# Side-chain swaps in a nanobody against a molybdopterin synthase sulfur carrier subunit

The target is the molybdopterin synthase sulfur carrier subunit from Chloroflexota.

Target sequence: MEIKVHLFSILGDLLPAEARRGQATVSLSDGATVGDLLRQLGVDRRLGCQADEVVPRAGWQVTVNDRYEADPGRVLHDGELVRIFPPVAGG

Starting nanobody, numbered sequentially along the chain: EVQLVESGGGVVQPGGSLRLSCVASRILPSDNRMAWYRQTPGNQRDWLATIITPDAMIYADSVKGRFTVSRDNAKNTVYLQMNSLRPEDTALYYCRDNDNKYWGQGTLVTVSS

Here is the predicted structure of the unmutated complex.
């Protein structure tokens, strides 16, 4: 399946340099979850999270199809959009 | 130090297929990012595809649907399956280890003349 990703701020460096401003379409196995996507991209390693902290609840925000998502077990489907935002100031 | 060796290039008719291989001289980490590029004379190298893991790949729009990158970590090898080849795919094809910035020597693909 293909998942559209938009990795903001420092996370954009996880994508190929030729990728357009932190955006790419990632080909994944069917049945992959949000957590699987973030691990495959190396988001956990880039943010210094523990292996079991795939979705950063305290700092970074994740959306799927423009809706906030806190469950790393959320199963992804072909064509869905995952965005990862830095923390908002004051938030 | 890693040496990358591409193979599988050759001459093929338009619409044909080829499978390129890239063998590394040392065992690569399973999450090491590997990529394919190509270059025509007088031009910069064009990025084609990146494979992060056997289950996570990113493609340039120009080859999406026609080219497939894959990885066999047990054989320390990355593949590029090229289908529906066109004359404009004629180029020198390079494998790259993007994390360590090593390049292979390249393998020539010629699509019909």
């Amino acid at each position: 399946m293909e998942i559209k990703v938009h990795l903001f701020s420092i996370l954009g460096d996880l994508l190929p340099a030729e990728a357009r401003r932190g955006q790419a379409t990632v080909s994944l196995s069917d049945g992959a979850t949000v957590g699987d996507l973030l691990r495959q991209l190396g988001v956990d390693r880039r943010l210094g999270c523990q292996a079991d902290e795939v979705v950063p609840r305290a700092g970074w925000q994740v959306t799927v199809n423009d809706r906030y998502e806190a469950d790393p077990g959320r199963v992804l489907h072909d064509g869905e959009l995952v965005r990862i935002f830095p923390p908002v100031a004051g938030g | 130090e890693v040496q990358l060796v591409e193979s599988g290039g050759g001459v093929v008719q338009p619409g044909g297929s080829l499978r390129l291989s890239c063998v590394a001289s040392r065992i690569l980490p399973s999450d090491n990012r590997m990529a394919w590029y190509r270059q025509t004379p007088g031009n910069q190298r064009d990025w084609l595809a990146t494979i992060i893991t056997p289950d996570a790949m990113i493609y340039a729009d120009s080859v999406k649907g026609r080219f497939t990158v894959s990885r066999d970590n047990a054989k320390n090898t990355v593949y590029l399956q090229m289908n529906s080849l066109r004359p404009e795919d004629t180029a020198l094809y390079y494998c790259r280890d993007n994390d360590n910035k090593y390049w292979g020597q390249g393998t020539l693909v010629t699509v019909s003349s």

All structures and effects on binding described here are computed predictions, not measurements.

## Round 1: A56V

The swap A56V, in the binder's CDR2 loop, is predicted to be very harmful. A56 rests against target Q40, whereas the valine variant cannot be placed reliably on the target. Valine branches close to the backbone and may need more room than this site offers. The starting sequence remains the working design.

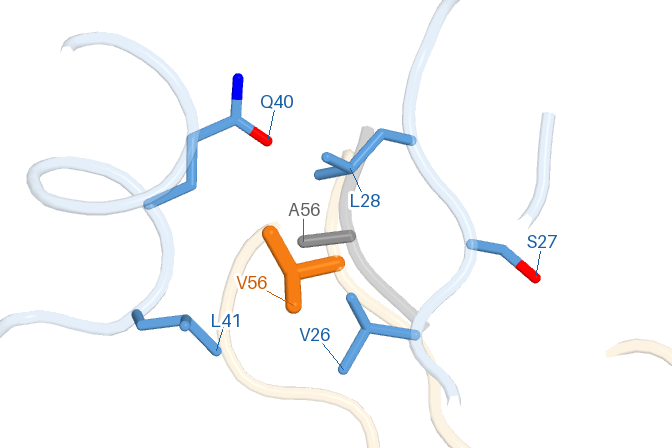
A56V beside target V26, S27, L28, Q40 and L41, with the old side chain gray, the new one orange and target residues blue. Each close-up shows one of several predicted models, with close polar atoms joined by dashes; a bond that most other predictions lack is treated as absent in the text.

## Round 2: A56S

With A56S, the modelled interface deteriorates sharply, and the swap is dropped. No dependable binding geometry emerges. Serine adds only a hydroxyl to the methyl that meets target Q40, so bulk may not be the whole explanation: the site seems to suit a side chain that is both small and nonpolar.

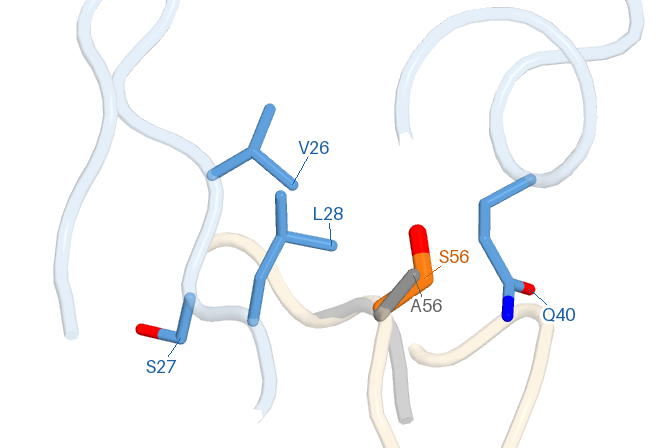
A56S overlaid on the working design's pose, near target V26, S27, L28 and Q40.

## Round 3: I58H

I58H, also in CDR2, is predicted to do serious harm and is discarded. The binder's isoleucine lies against target P16, A24 and V26, a nonpolar patch well matched to a hydrocarbon side chain. Histidine's flat, polar ring probably fits it poorly, and the position of the binder becomes uncertain.

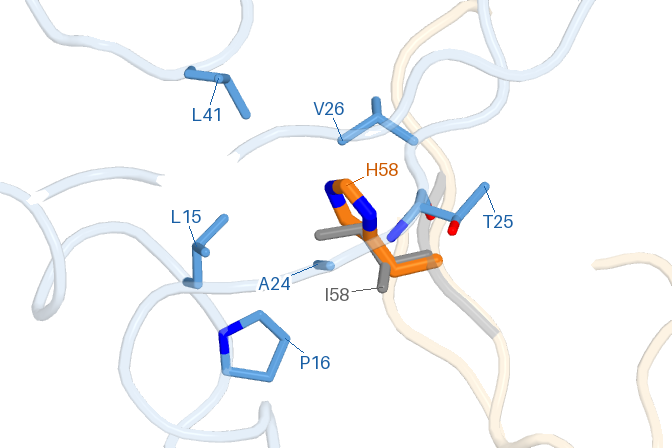
I58H overlaid on the working design's pose, near target L15, P16, A24, T25, V26 and L41.

## Round 4: D31E+T50I+A56H+M57N

Under D31E+T50I+A56H+M57N, the modelled interface deteriorates severely, and none of the swaps is kept. In the working design, D31 in CDR1 forms a salt bridge with target R45. In CDR2, T50 touches target P16, A56 touches Q40, and M57 meets S27 through packing and a hydrogen bond between backbones. The variant has no trustworthy placement. Histidine at 56 is a suspect, given the earlier rounds, but no single swap can be blamed.

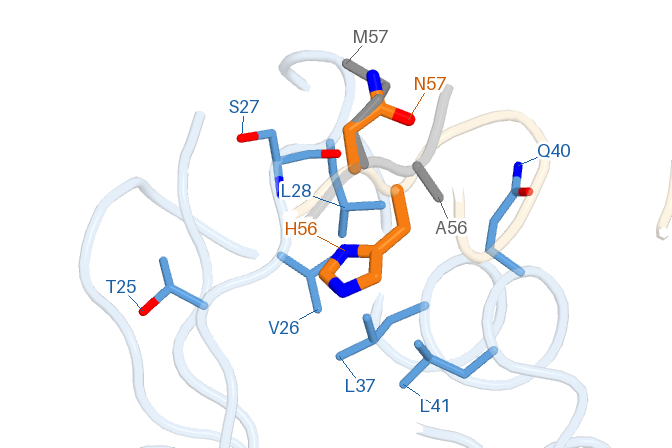
A56H and M57N overlaid on the working design's pose, near target V26, S27, L28 and Q40.

## Round 5: I58M

The prediction for I58M is strongly harmful, so isoleucine stays. Methionine is nonpolar too, yet the model cannot settle on a complex. Together with the histidine result, this suggests that target P16, A24 and V26 favor isoleucine's compact, branched shape over a longer, more flexible chain.

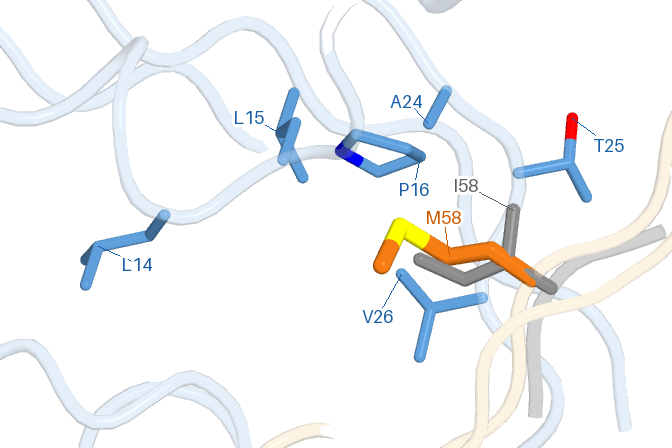
I58M beside target L14, L15, P16, A24, T25 and V26.

## Round 6: T50Q

T50Q makes the modelled interface much worse and is set aside. The binder's short threonine sits against the ring of target P16. Glutamine brings a longer chain and a polar amide, which may be hard to accommodate there, and no credible arrangement of the two proteins is found.

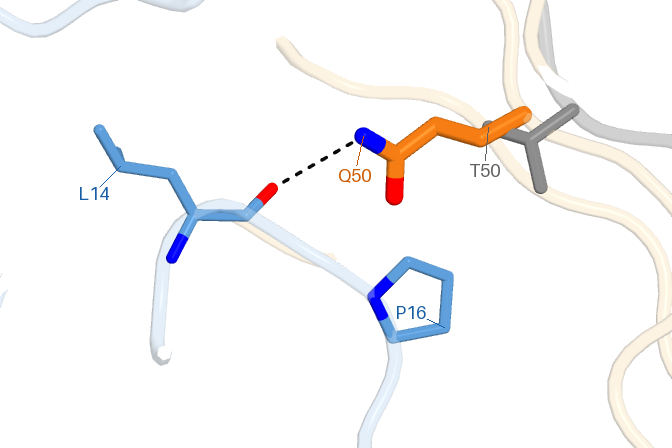
T50Q beside target L14 and P16.

## Round 7: R33S

In CDR1, R33S is predicted to be highly harmful, and arginine is retained. R33 hydrogen-bonds to the backbone of target L14, a natural role for a long side chain tipped with hydrogen-bond donors. Serine is probably too short to reach, and the variant docks without confidence.

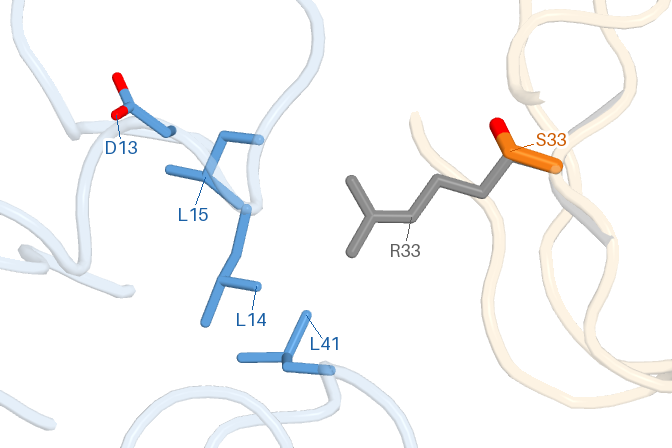
R33S overlaid on the working design's pose, near target D13, L14, L15 and L41.

## Round 8: I52E

The modelled interface deteriorates greatly with the CDR2 swap I52E, which is not adopted. I52 only grazes target Q40 and L41, yet replacing it leaves the complex poorly defined. A carboxylate beside leucine may give up water without gaining a charged partner, so even a light contact can restrict what a position accepts.

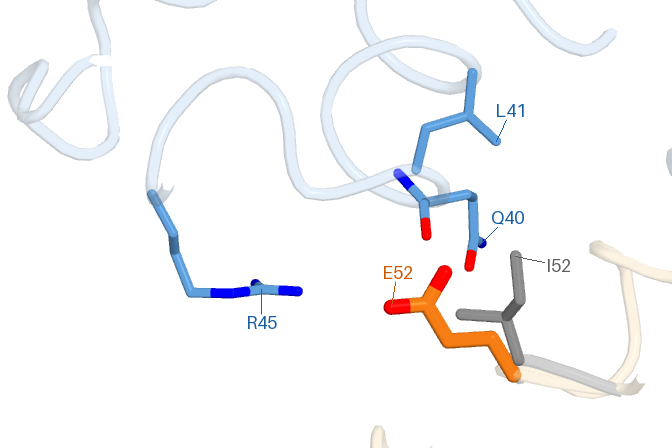
I52E overlaid on the working design's pose, near target Q40, L41 and R45.

## Round 9: D31I+R33Q+T53L+A56Q

The combination D31I+R33Q+T53L+A56Q is predicted to be very harmful and is abandoned. Isoleucine cannot make D31's salt bridge to target R45, and leucine lacks the hydroxyl of T53, which hydrogen-bonds to target Q40. The glutamines replace R33, bonded to the target's L14 backbone, and A56, resting on Q40. With no reliable complex to inspect, these possible costs cannot be separated.

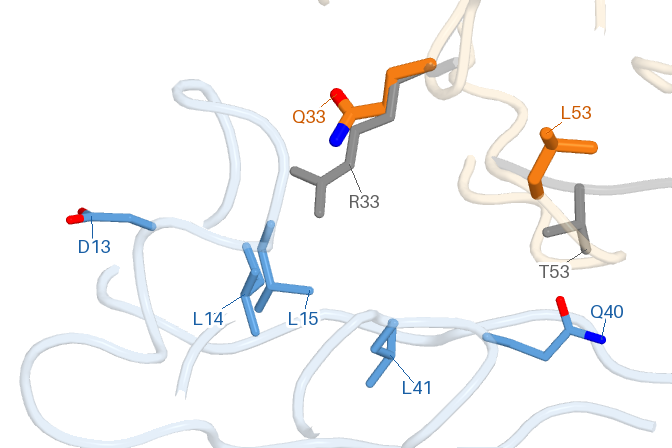
R33Q and T53L overlaid on the working design's pose, near target D13, L14, L15, Q40 and L41.

## Round 10: R33I

R33I causes a steep deterioration of the modelled interface, leaving the working design unchanged. Again the binder's placement is unresolved. Isoleucine is larger than serine, but its side chain cannot hydrogen-bond to the backbone of target L14. Position 33 appears to need both reach and a donor.

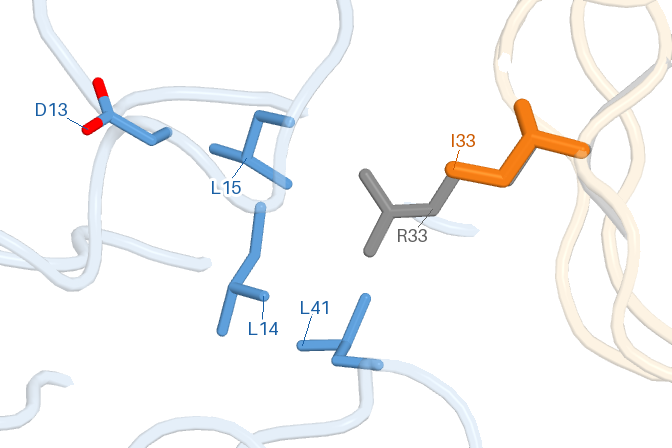
R33I overlaid on the working design's pose, near target D13, L14, L15 and L41.

## Round 11: I52F

I52F is predicted to be helpful, and the variant becomes the working design. Where isoleucine only brushed target Q40 and L41, phenylalanine packs against L14 and L41. Its ring plausibly fills space beside these leucines, with no charge to bury. The gain comes despite losses elsewhere: framework Y37 gives up its hydrogen bond to target E18, T50 its packing with P16, and M57 its packing with S27.

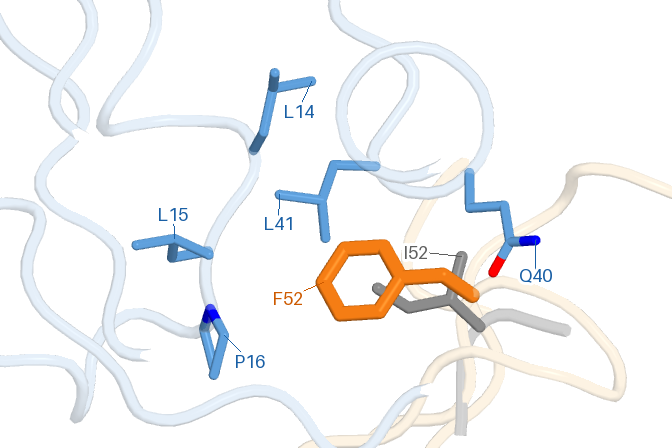
I52F beside target L14, L15, P16, Q40 and L41.

## Round 12: T53N

With T53N in CDR2, the modelled interface improves, and the swap is carried forward. Threonine both hydrogen-bonded to and packed against target Q40, whereas asparagine scarcely reaches it. The neighbors, however, gain: binder F52 and P54 now pack against Q40, and T50 returns to target P16. The benefit is probably indirect, arising from how the loop sits.

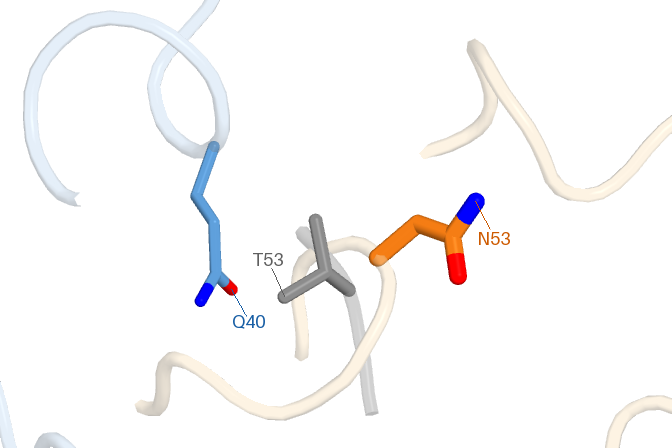
T53N beside target Q40.

## Round 13: F52Y+D55N+Y59L+N100D

Together, F52Y+D55N+Y59L+N100D are predicted to be helpful, and all four enter the working design. Y52 keeps the ring's packing against target Q40 and L41 and adds a hydrogen bond to the L14 backbone. Like D55, N55 hydrogen-bonds to target S29 and, through its backbone, to Q40, although its side chain no longer bonds to Q40.

Binder Y59 only skimmed target S27, and L59 has no lasting contact. Neither does position 100 in CDR3, before or after. Meanwhile, R33 gains packing against target L14. Tyrosine's hydroxyl is an appealing explanation, but this round does not isolate it.

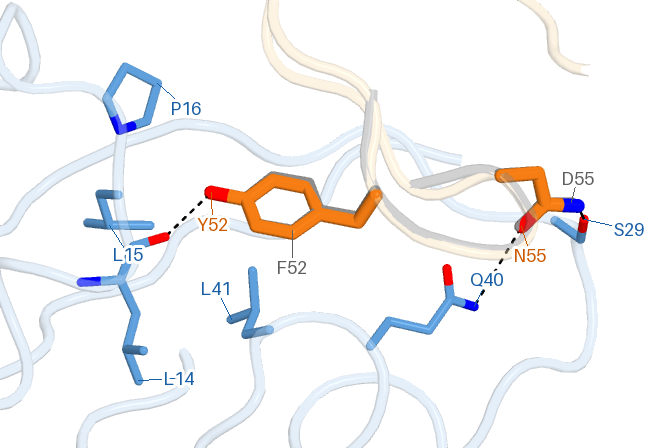
F52Y and D55N beside target L14, L15, P16, S29, Q40 and L41.

## Round 14: R33G

For R33G the predicted harm is large, and the swap is rejected. In the working design, R33 hydrogen-bonds to the backbone of target D13, L14 and L15 and lies against L14. Glycine maintains none of this, and the binder shifts. T50 loses its packing with target P16, Y52 its packing with Q40, and N55 its backbone bond to Q40. Arginine thus seems to help position CDR2 as well.

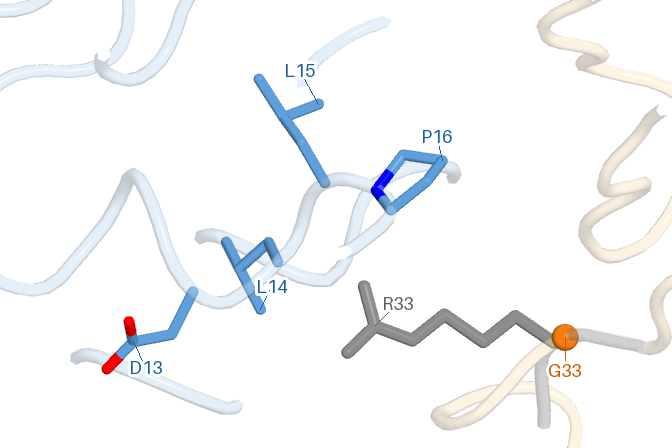
R33G beside target D13, L14, L15 and P16.

## Round 15: N53Y+P54E+N55V+A56E

The modelled interface deteriorates drastically with N53Y+P54E+N55V+A56E, so the working design stands. This stretch of the binder surrounds target Q40: N53 grazes it, P54 and A56 pack against it, and the backbones of N55 and A56 hydrogen-bond to it. N55 also bonds to target S29. The variant yields no convincing complex. Losing proline's rigidity, removing the amide at 55 or enlarging alanine could each contribute.

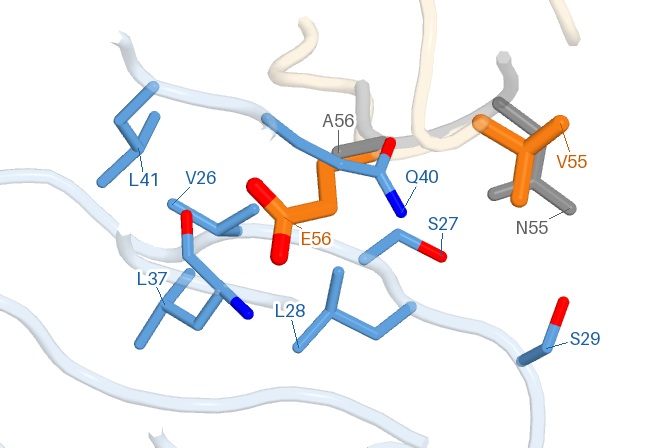
A56E and N55V overlaid on the working design's pose, near target S27, L28, S29, Q40 and L41.

## Round 16: Y52V

Y52V is predicted to be very harmful, and tyrosine stays. Valine has neither the ring that packs against target Q40 and L41 nor the hydroxyl that reaches the L14 backbone, and the binder's orientation is left in doubt. The similar isoleucine was tolerated in the starting sequence, but valine is shorter still, and the surrounding loop has since changed.

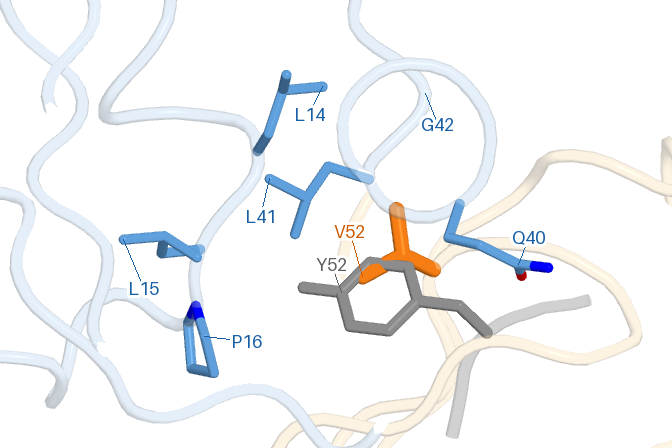
Y52V beside target L14, L15, P16, Q40, L41 and G42.

## What this target wants from a binder

The best design comes from round 13 and carries I52Y+T53N+D55N+Y59L+N100D relative to the start. Its predicted interface is confident and far better than the original.

Final sequence: EVQLVESGGGVVQPGGSLRLSCVASRILPSDNRMAWYRQTPGNQRDWLATIYNPNAMILADSVKGRFTVSRDNAKNTVYLQMNSLRPEDTALYYCRDNDDKYWGQGTLVTVSS

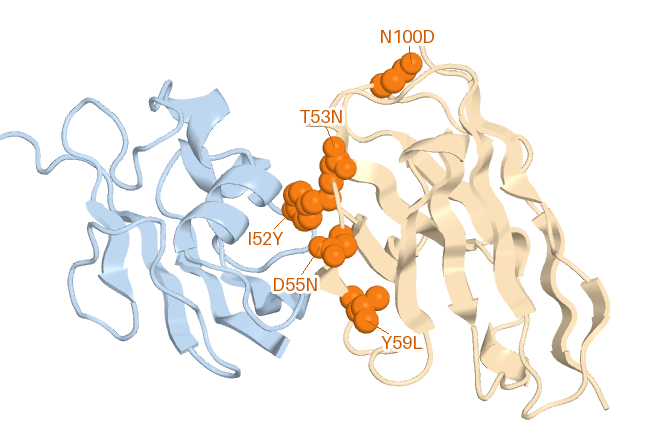
The whole final complex, with the target pale blue, the binder pale orange and side chains that differ from the start as orange spheres.

The predictions favor an interface carried mainly by CDR2 and anchored from CDR1 by R33, whose long side chain donates hydrogen bonds to the target backbone from D13 to L15. At binder position 52 they favor an aromatic ring beside target L14, Q40 and L41. Phenylalanine helps on its own, while tyrosine's added benefit is seen only alongside other swaps.

Close fits appear to matter too: small, nonpolar A56 against target Q40, branched I58 on P16, A24 and V26, and short T50 against P16. Asparagine is preferred to threonine at 53, apparently for its effect on the loop. Binder P54 and N55 meet target Q40, N55 bonds to S29, and the M57 backbone pairs with S27. Binder D31 packs against target R45, and framework W47 against P16 and E18. These supporting residues were never swapped alone, so their requirements are less certain.

The predictions argue against short or nonpolar replacements for R33, glutamate or valine at 52, and glutamine at 50. They also disfavor even modest departures from A56 and I58.